# Fitting a minibinder to a YCII-related domain-containing protein

Let's begin on the surface that the binder covered. On our target, a YCII-related domain-containing protein, it consisted of a helix bearing both hydrophobic and positively charged side chains, the loop leading into it, and a few neighboring patches. Every structure here was modelled, and every verdict on binding was a prediction drawn from those models, not a measurement.

The target sequence, possibly one domain of the protein: MTEYLIAFNDEWVPPHTADEIREKSRTSRAVIAEMRAEGVLVFSNGGLDRSTAVCNVELVDGEPVFTDGPYAETKEHLGGFAVVDVPDDAAARYWAGRLATALDWPQEVHRFGGPGEARGGGPGEPAGTPGQP

The starting minibinder, 79 residues long: SEREREKRRMLRDFLELFRETLAENGIEMSEEEAVEFLDEIFSSPDANRKLAEFLKNLPPEDAEVAFWAALSILKILNQ

Co-folded model of the target and the binder:
Amino acid sequence: MTEYLIAFNDEWVPPHTADEIREKSRTSRAVIAEMRAEGVLVFSNGGLDRSTAVCNVELVDGEPVFTDGPYAETKEHLGGFAVVDVPDDAAARYWAGRLATALDWPQEVHRFGGPGEARGGGPGEPAGTPGQP
Amino acid sequence: SEREREKRRMLRDFLELFRETLAENGIEMSEEEAVEFLDEIFSSPDANRKLAEFLKNLPPEDAEVAFWAALSILKILNQ
């Protein structure tokens, strides 16, 4: 079992009609409910955009320096994500495909390489080298 | 212009969705009251949080639809 991030950036979300909001809300909530019923959902939320970025932080001479809003070099901003705990990449792709179908906008899938923290679904794996599968 | 007419139509449709979703949950607002409410929310630097707090006691599916409709209005107004 490995944790995966299934995420999208706000810039990937097309303009919607009111009818599309009703439909996409219903279909995407059904996918999340299935993830929960199968015990693979760790966390999901959305409603992120550039305006929700509280701050960014960089080190200057070893000290944290905080600036309001998103990091200046960032071209795209998180829109939302789900974290799932599944056996392998194929299972993560399956759920990402279900979300992409329900929302009708792109999703990006990342396999976590770190130890993780337990959140509602079970313990994470022990600490490992960053970037390792 | 056609662009301006479409923008006004979209704003009206999203506002209706917002109001209808609230009304289904016992929160009645006239069109004017909803505009004033959203104007107050959107004038705040933490509009998303305030809107989420207002909607938190609705069933999750209705809260999501209302939240999305309100943010769609904000996006159009910021164009």

At the outset, the binder's first helix laid Phe14, Leu17 and Glu20 along the target from His16 to Arg22. Its third helix contributed Asn48, and its fourth Glu64, Trp68 and Lys75. A script chose the substitutions, and each candidate was built from, and compared with, the best design so far.

## L17W and W68V

We start with two hydrophobic binder residues. Leu17 had rested against the target's Ala18, Ile21 and Arg22, and Trp68 against its His16, Ile21, Lys24, Ser25 and Trp105. Enlarging the first and shrinking the second was predicted to diminish binding. No reliable pose emerged, so crowding at one site and lost packing at the other were both possible causes.

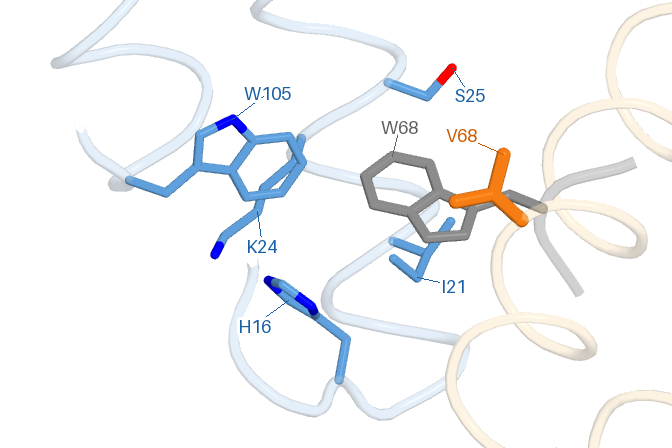
W68V beside target His16, Ile21, Lys24, Ser25 and Trp105, with the old side chain gray, the new one orange and target residues blue, as in all close-ups. Dashes in these pictures mark polar contacts in a single prediction; some don't hold up in repeat predictions, and the text doesn't count them.

## E64D

The binder's Glu64 had hydrogen-bonded to target Ser25 and leaned on target Arg29. Aspartate, one carbon shorter, was predicted to be neutral, and the starting design stayed. Keeping the charge may have sufficed, though the placement was too uncertain to tell.

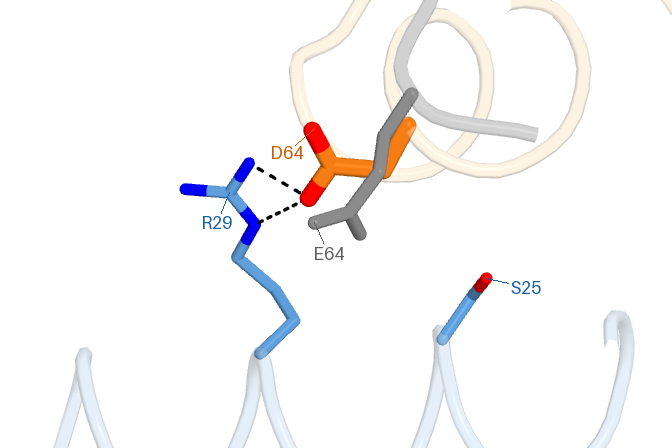
E64D with target Ser25 and Arg29.

## L17S and F67N

Here two binder residues turned polar: Leu17, which lay on the target's Ala18, Ile21 and Arg22, and Phe67, which grazed its Gly47. The pair was predicted to be deleterious, and the binder could not be placed with confidence. Losing hydrophobic surface plausibly hurt the interface or the binder's own fold.

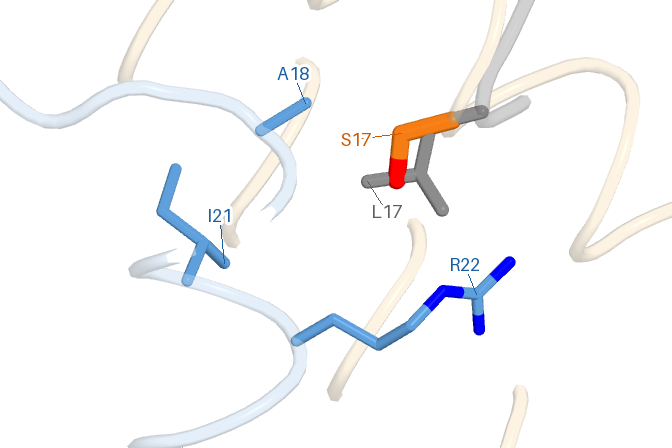
L17S with target Ala18, Ile21 and Arg22.

## A69D and K75A

On the binder's fourth helix, Ala69 had brushed target Ile21, and Lys75 had formed a salt bridge with target Asp10. These substitutions were predicted to destabilize the complex. There was no dependable pose, but chemistry offered two suspects: alanine cannot form a salt bridge, and aspartate is costly to bury beside a hydrophobic group.

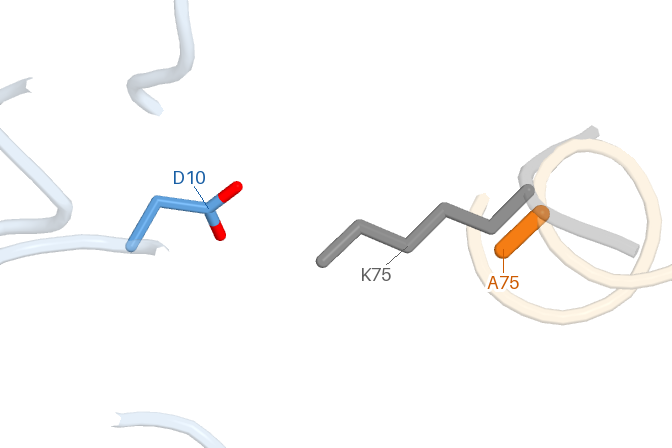
K75A near target Asp10, with the variant laid onto the earlier design's pose.

## L17M and E20D

Both of these binder positions faced target Arg22. Leu17 packed against it and the neighboring Ala18 and Ile21, while Glu20 paired with its charge. The prediction was diminished binding, with the geometry unresolved. Although each residue kept its chemical class, methionine's flexibility or aspartate's shorter reach might have loosened the fit.

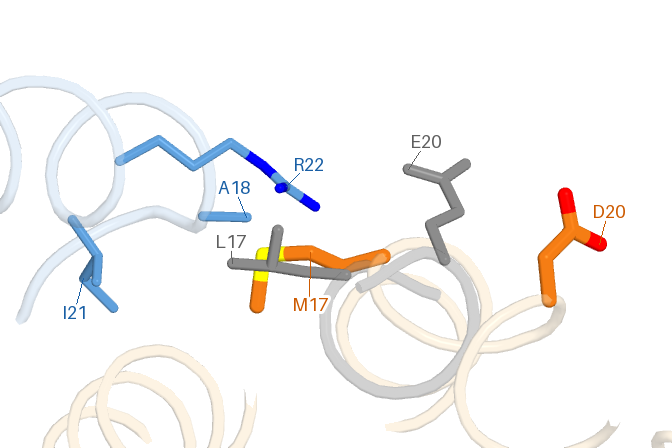
L17M and E20D with target Ala18, Ile21 and Arg22.

## E61R and E64D

Now move along to the target's Ser25 and Arg29. The binder's Glu61 had skimmed both, while its Glu64 hydrogen-bonded to the serine and lay against the arginine. This candidate was predicted to be deleterious and gave no trustworthy pose. Since E64D alone had been neutral, suspicion fell on Arg61, whose positive charge could have repelled target Arg29.

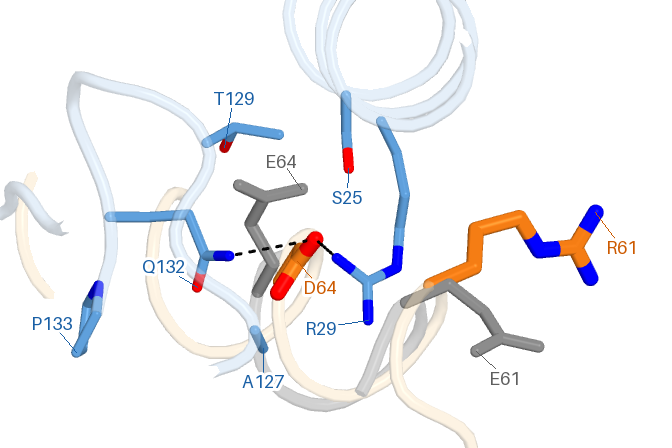
E61R and E64D with target residues including Ser25 and Arg29.

## E61W and I76L

Still in the starting binder, Glu61 was only lightly touching target Ser25 and Arg29, and Ile76 had no consistent partner. Together, the substitutions were predicted to boost binding, and this became the best design so far.

The binder shifted. Its Trp61 settled on target Arg29 and Ile32, and its Asp62 gained a salt bridge to that arginine. Meanwhile, binder Asn48, Glu64 and Trp68 lost their respective contacts with target Thr52, Ser25 and Lys24. Leu76 made no lasting contact, so the broad tryptophan ring seemed the likelier contributor, but neither substitution was tested alone.

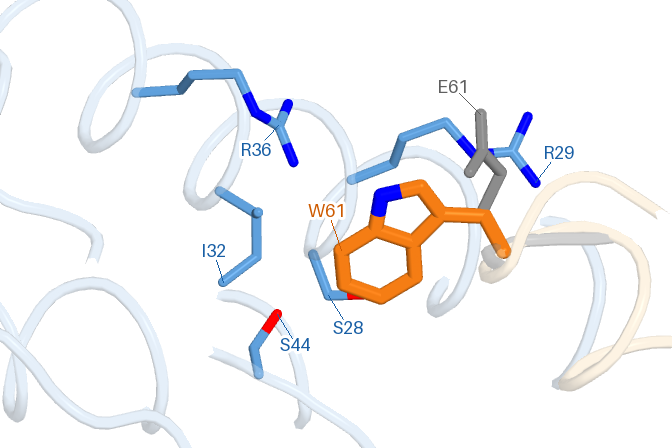
E61W with target residues including Arg29 and Ile32, the old binder laid onto the new pose.

## N48Q and W68I

In this new pose, binder Asn48 packed against and hydrogen-bonded to target Ser51, and binder Trp68 covered target His16, Ile21 and Trp105. Replacing both was predicted to destabilize the complex.

Gln48 kept the packing without the hydrogen bond, and Ile68 reached only Ile21. Binder Pro60, Glu64 and Val65 picked up contacts with target Asn45, Gly47 and Ile21, respectively, but apparently these did not make up for the losses.

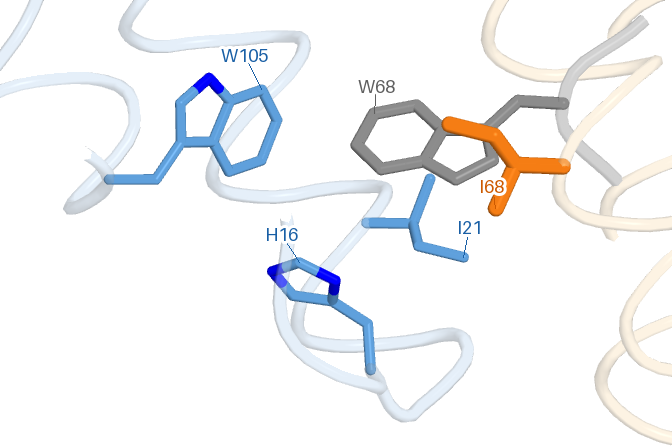
W68I with target His16, Ile21 and Trp105.

## E64D alongside Trp61 and Leu76

By now the binder's Glu64 was merely skirting target Asn45, Gly46 and Gly47. Shortening it was predicted to leave binding essentially unchanged, and the substitution was not kept. Aspartate grazed the same residues, suggesting that neither acid had much to do in this pose.

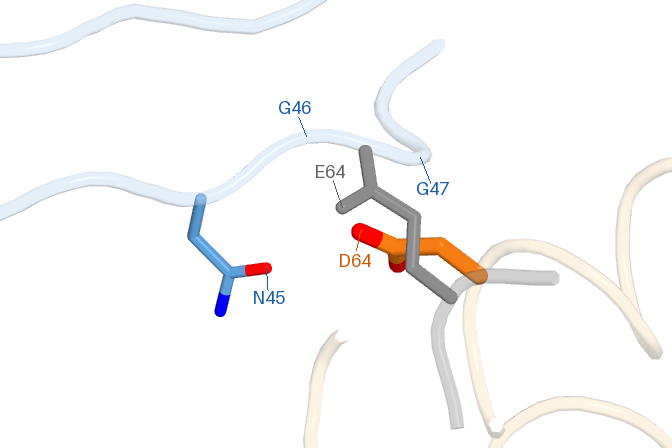
E64D with target Asn45, Gly46 and Gly47.

## F14N

Back on the binder's first helix, Phe14 lay across the target's Thr17, Ala18 and Ile21. Asparagine in its place was predicted to diminish binding.

Asn14 hydrogen-bonded to the backbone of target His16, and the pose moved. Binder Met10 met target His16 and Thr17, and binder Trp68 regained target Lys24. However, the binder lost its Asn48 hydrogen bond to target Ser51, its Trp61 contact with target Ile32 and its Asp62 bridge to target Arg29. Those losses, with the missing ring, probably outweighed the gains.

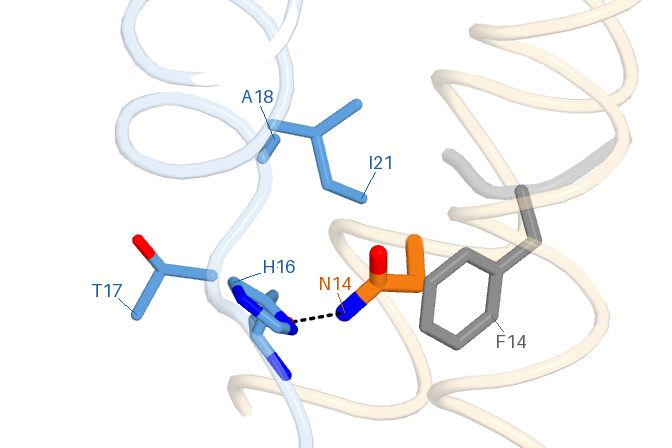
F14N with target His16, Thr17, Ala18 and Ile21.

## F14N and E64D

What about the two together? As before, binder Phe14 covered target Thr17, Ala18 and Ile21, and binder Glu64 skirted target Asn45 through Gly47. The combination was predicted to stabilize the complex, and both substitutions were carried forward.

The pose again shifted, Asn14 again bonded to the target's His16 backbone, and the same contacts were lost. This time, though, binder Asp64 took over the salt bridge to target Arg29. Binder Asn48 also hydrogen-bonded to target Asp49, and binder Met10 lay on target Pro15 and Thr17. The shorter acid seemingly suited the pose that came with Asn14, a benefit that neither single substitution had revealed.

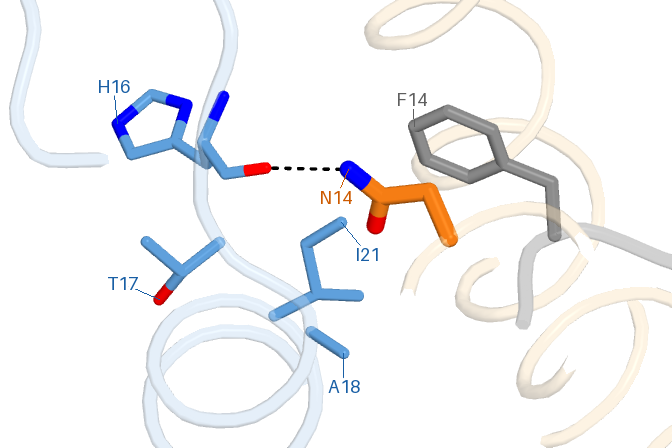
F14N in the double substitution, with target His16, Thr17, Ala18 and Ile21.

## V65I

The binder's Val65 sat just within reach of target Ile21 and Ser25. Adding a carbon was predicted to be neutral, so valine stayed. Isoleucine did pack against Ser25, but a hydrophobic contact with a small polar residue probably offered little.

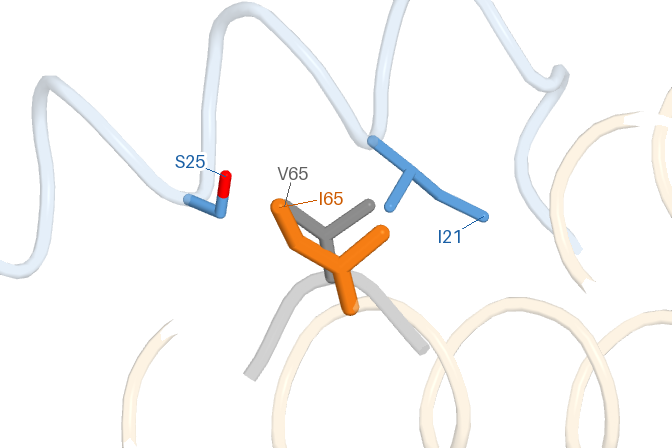
V65I with target Ile21 and Ser25.

## A69L and L71V

Binder Ala69 had made glancing contact with target Ile21, as had binder Leu71 with target Asp10 and Val13. This candidate was predicted to be strongly deleterious, and no convincing pose was found. Such light contacts did not explain the result. Position 69 may have had room for only a small residue, although it was never changed alone.

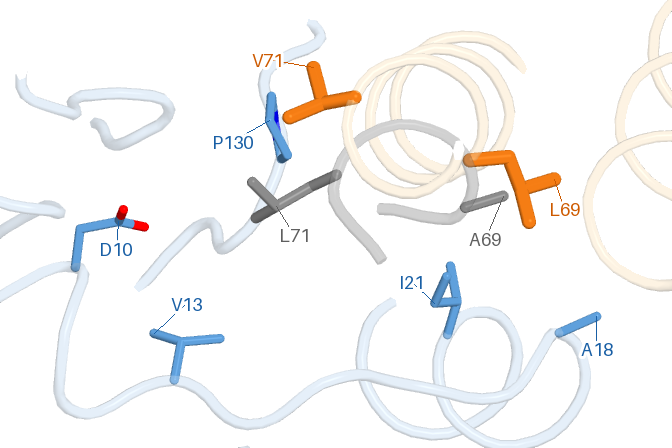
A69L and L71V with target residues including Asp10, Val13 and Ile21.

## D64Y

Next, tyrosine replaced the binder's Asp64, the salt-bridge partner of target Arg29. That single substitution was predicted to diminish binding sharply. The resulting arrangement was uncertain, but a bulky, uncharged ring could not have preserved the charge pairing, on which this design likely depended.

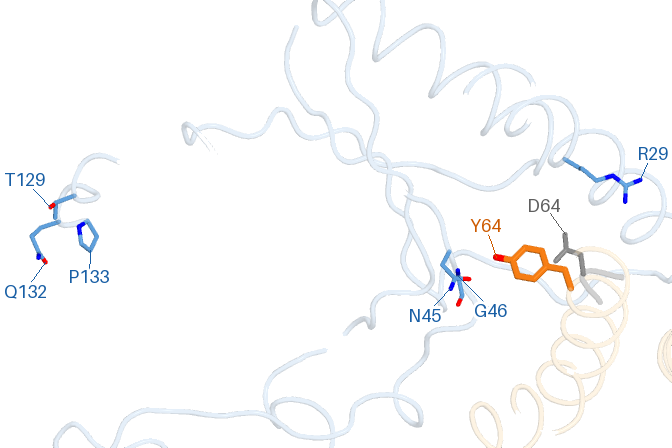
D64Y with target residues including Arg29, Asn45 and Gly46.

## E20D and S72T

Binder Glu20 had bridged to target Arg22, while binder Ser72 nestled against target Pro15 and hydrogen-bonded to the adjacent His16 backbone. The substitutions were predicted to destabilize the complex severely, leaving no clear pose. Aspartate may have fallen short of the arginine, or threonine's extra methyl group may have crowded the loop.

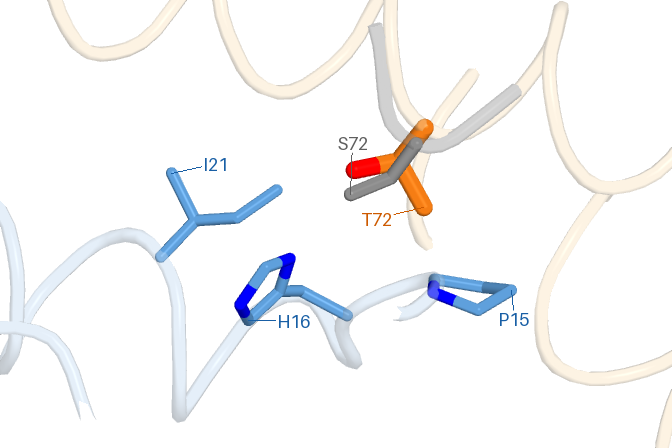
S72T with target Pro15, His16 and Ile21.

## D13N and P45A

The binder's Asp13 had scarcely reached target Ala18, and its Pro45, in a loop, had scarcely reached target Ser51. Binding was predicted to be greatly diminished. No reliable pose emerged, and the old contacts offered no explanation. Perhaps the charge or the proline's rigidity had helped maintain the binder's shape.

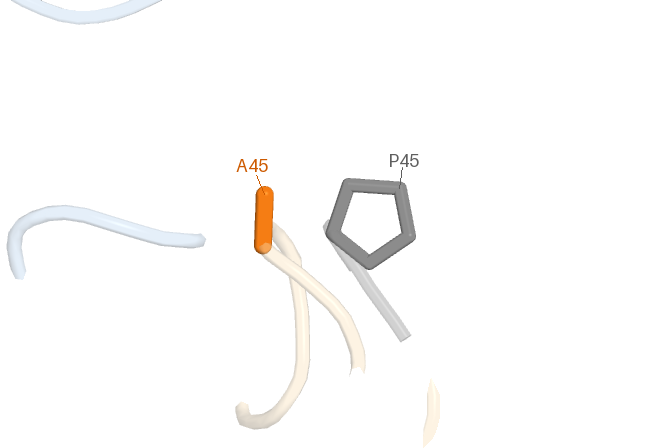
P45A, with no target residue close enough to be drawn.

## W61E

At this point the binder's Trp61 rested on target Arg26 and Arg29. Restoring the original glutamate was predicted to be beneficial, and the substitution was kept.

Glu61 packed against target Arg29, and binder Asn14 gained a hydrogen bond to the backbone of target Ala18. The tryptophan had already lost its hydrophobic partner, target Ile32, when the pose shifted, so an acid may now have better suited these positive surroundings.

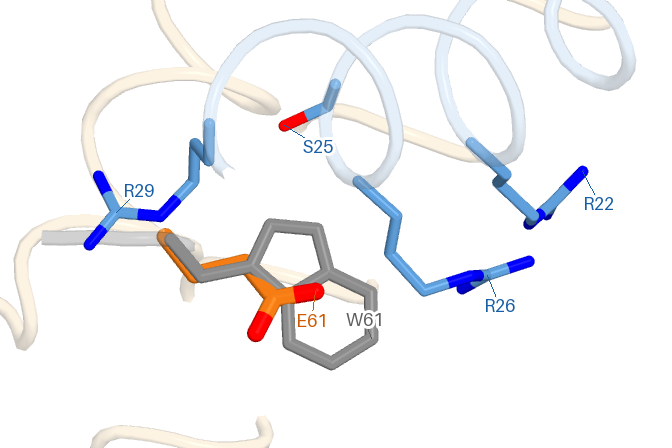
W61E with target Arg22, Ser25, Arg26 and Arg29.

## R49L and Q79R

Arg49, on the binder's third helix, had brushed target Thr52, and the binder's terminal Gln79 had brushed target Pro15. The pair was predicted to diminish binding and was set aside. Leu49 only grazed target Ser51 and Thr52, and Arg79 found no steady partner, so the contacts left the cause unclear.

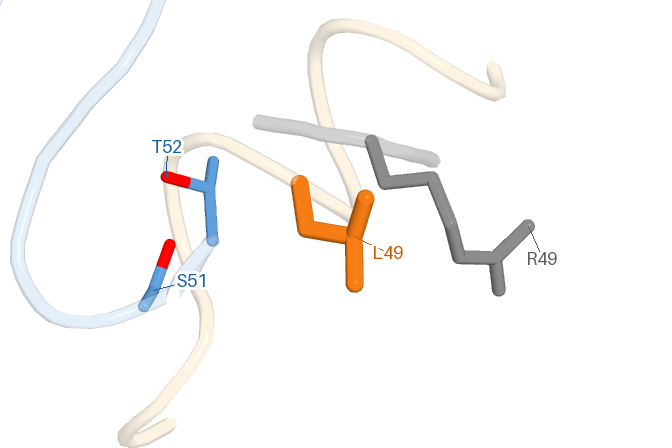
R49L with target Ser51 and Thr52.

## F14N, E64D and I76L together

The best design overall was the W61E candidate. With position 61 restored, it differed from the start by F14N, E64D and I76L, which together were predicted to boost binding greatly, and its interface was modelled with confidence.

Its sequence: SEREREKRRMLRDNLELFRETLAENGIEMSEEEAVEFLDEIFSSPDANRKLAEFLKNLPPEDADVAFWAALSILKLLNQ

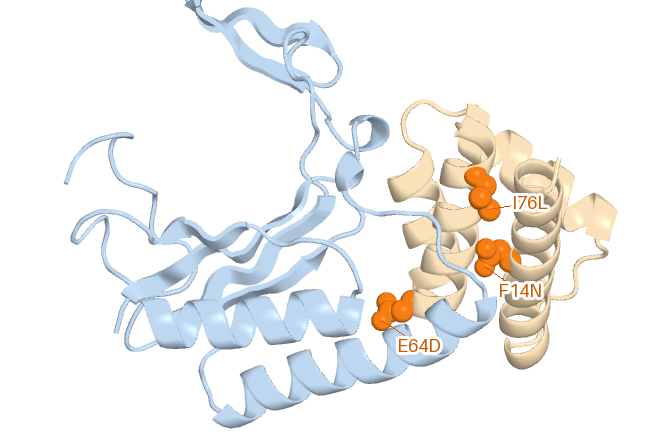
The whole final complex, with the target pale blue, the binder pale orange and the side chains that differ from the start as orange spheres.

So what did this target want? At the center, the predictions favored a large aromatic residue. Binder Trp68 hydrogen-bonded to target His16 and packed against it and the target's Ile21, Lys24, Ser25, Leu103 and Trp105. The binder's hydrophobic Leu17 and Val65 helped cover target Ile21.

Around that center, they favored complementary charges of suitable reach: binder Glu20 for target Arg22, binder Asp64 and nearby Glu61 for target Arg29, and binder Lys75 for target Asp10. Small polar residues supplied hydrogen bonds, with binder Asn14 and Ser72 meeting the target's His16 backbone and binder Asn48 meeting target Asp49. Binder Met10 and Leu76 added packing on target Pro15.

The predictions argued against shrinking binder Trp68, replacing Leu17, shortening Glu20, removing Lys75, making position 61 positive, or enlarging positions 69 and 72, although each of those warnings came from paired substitutions. The evidence against tyrosine at 64 was direct. Above all, the preferred side chain depended on its company: the predictions favored Asn14 only when Asp64 came with it.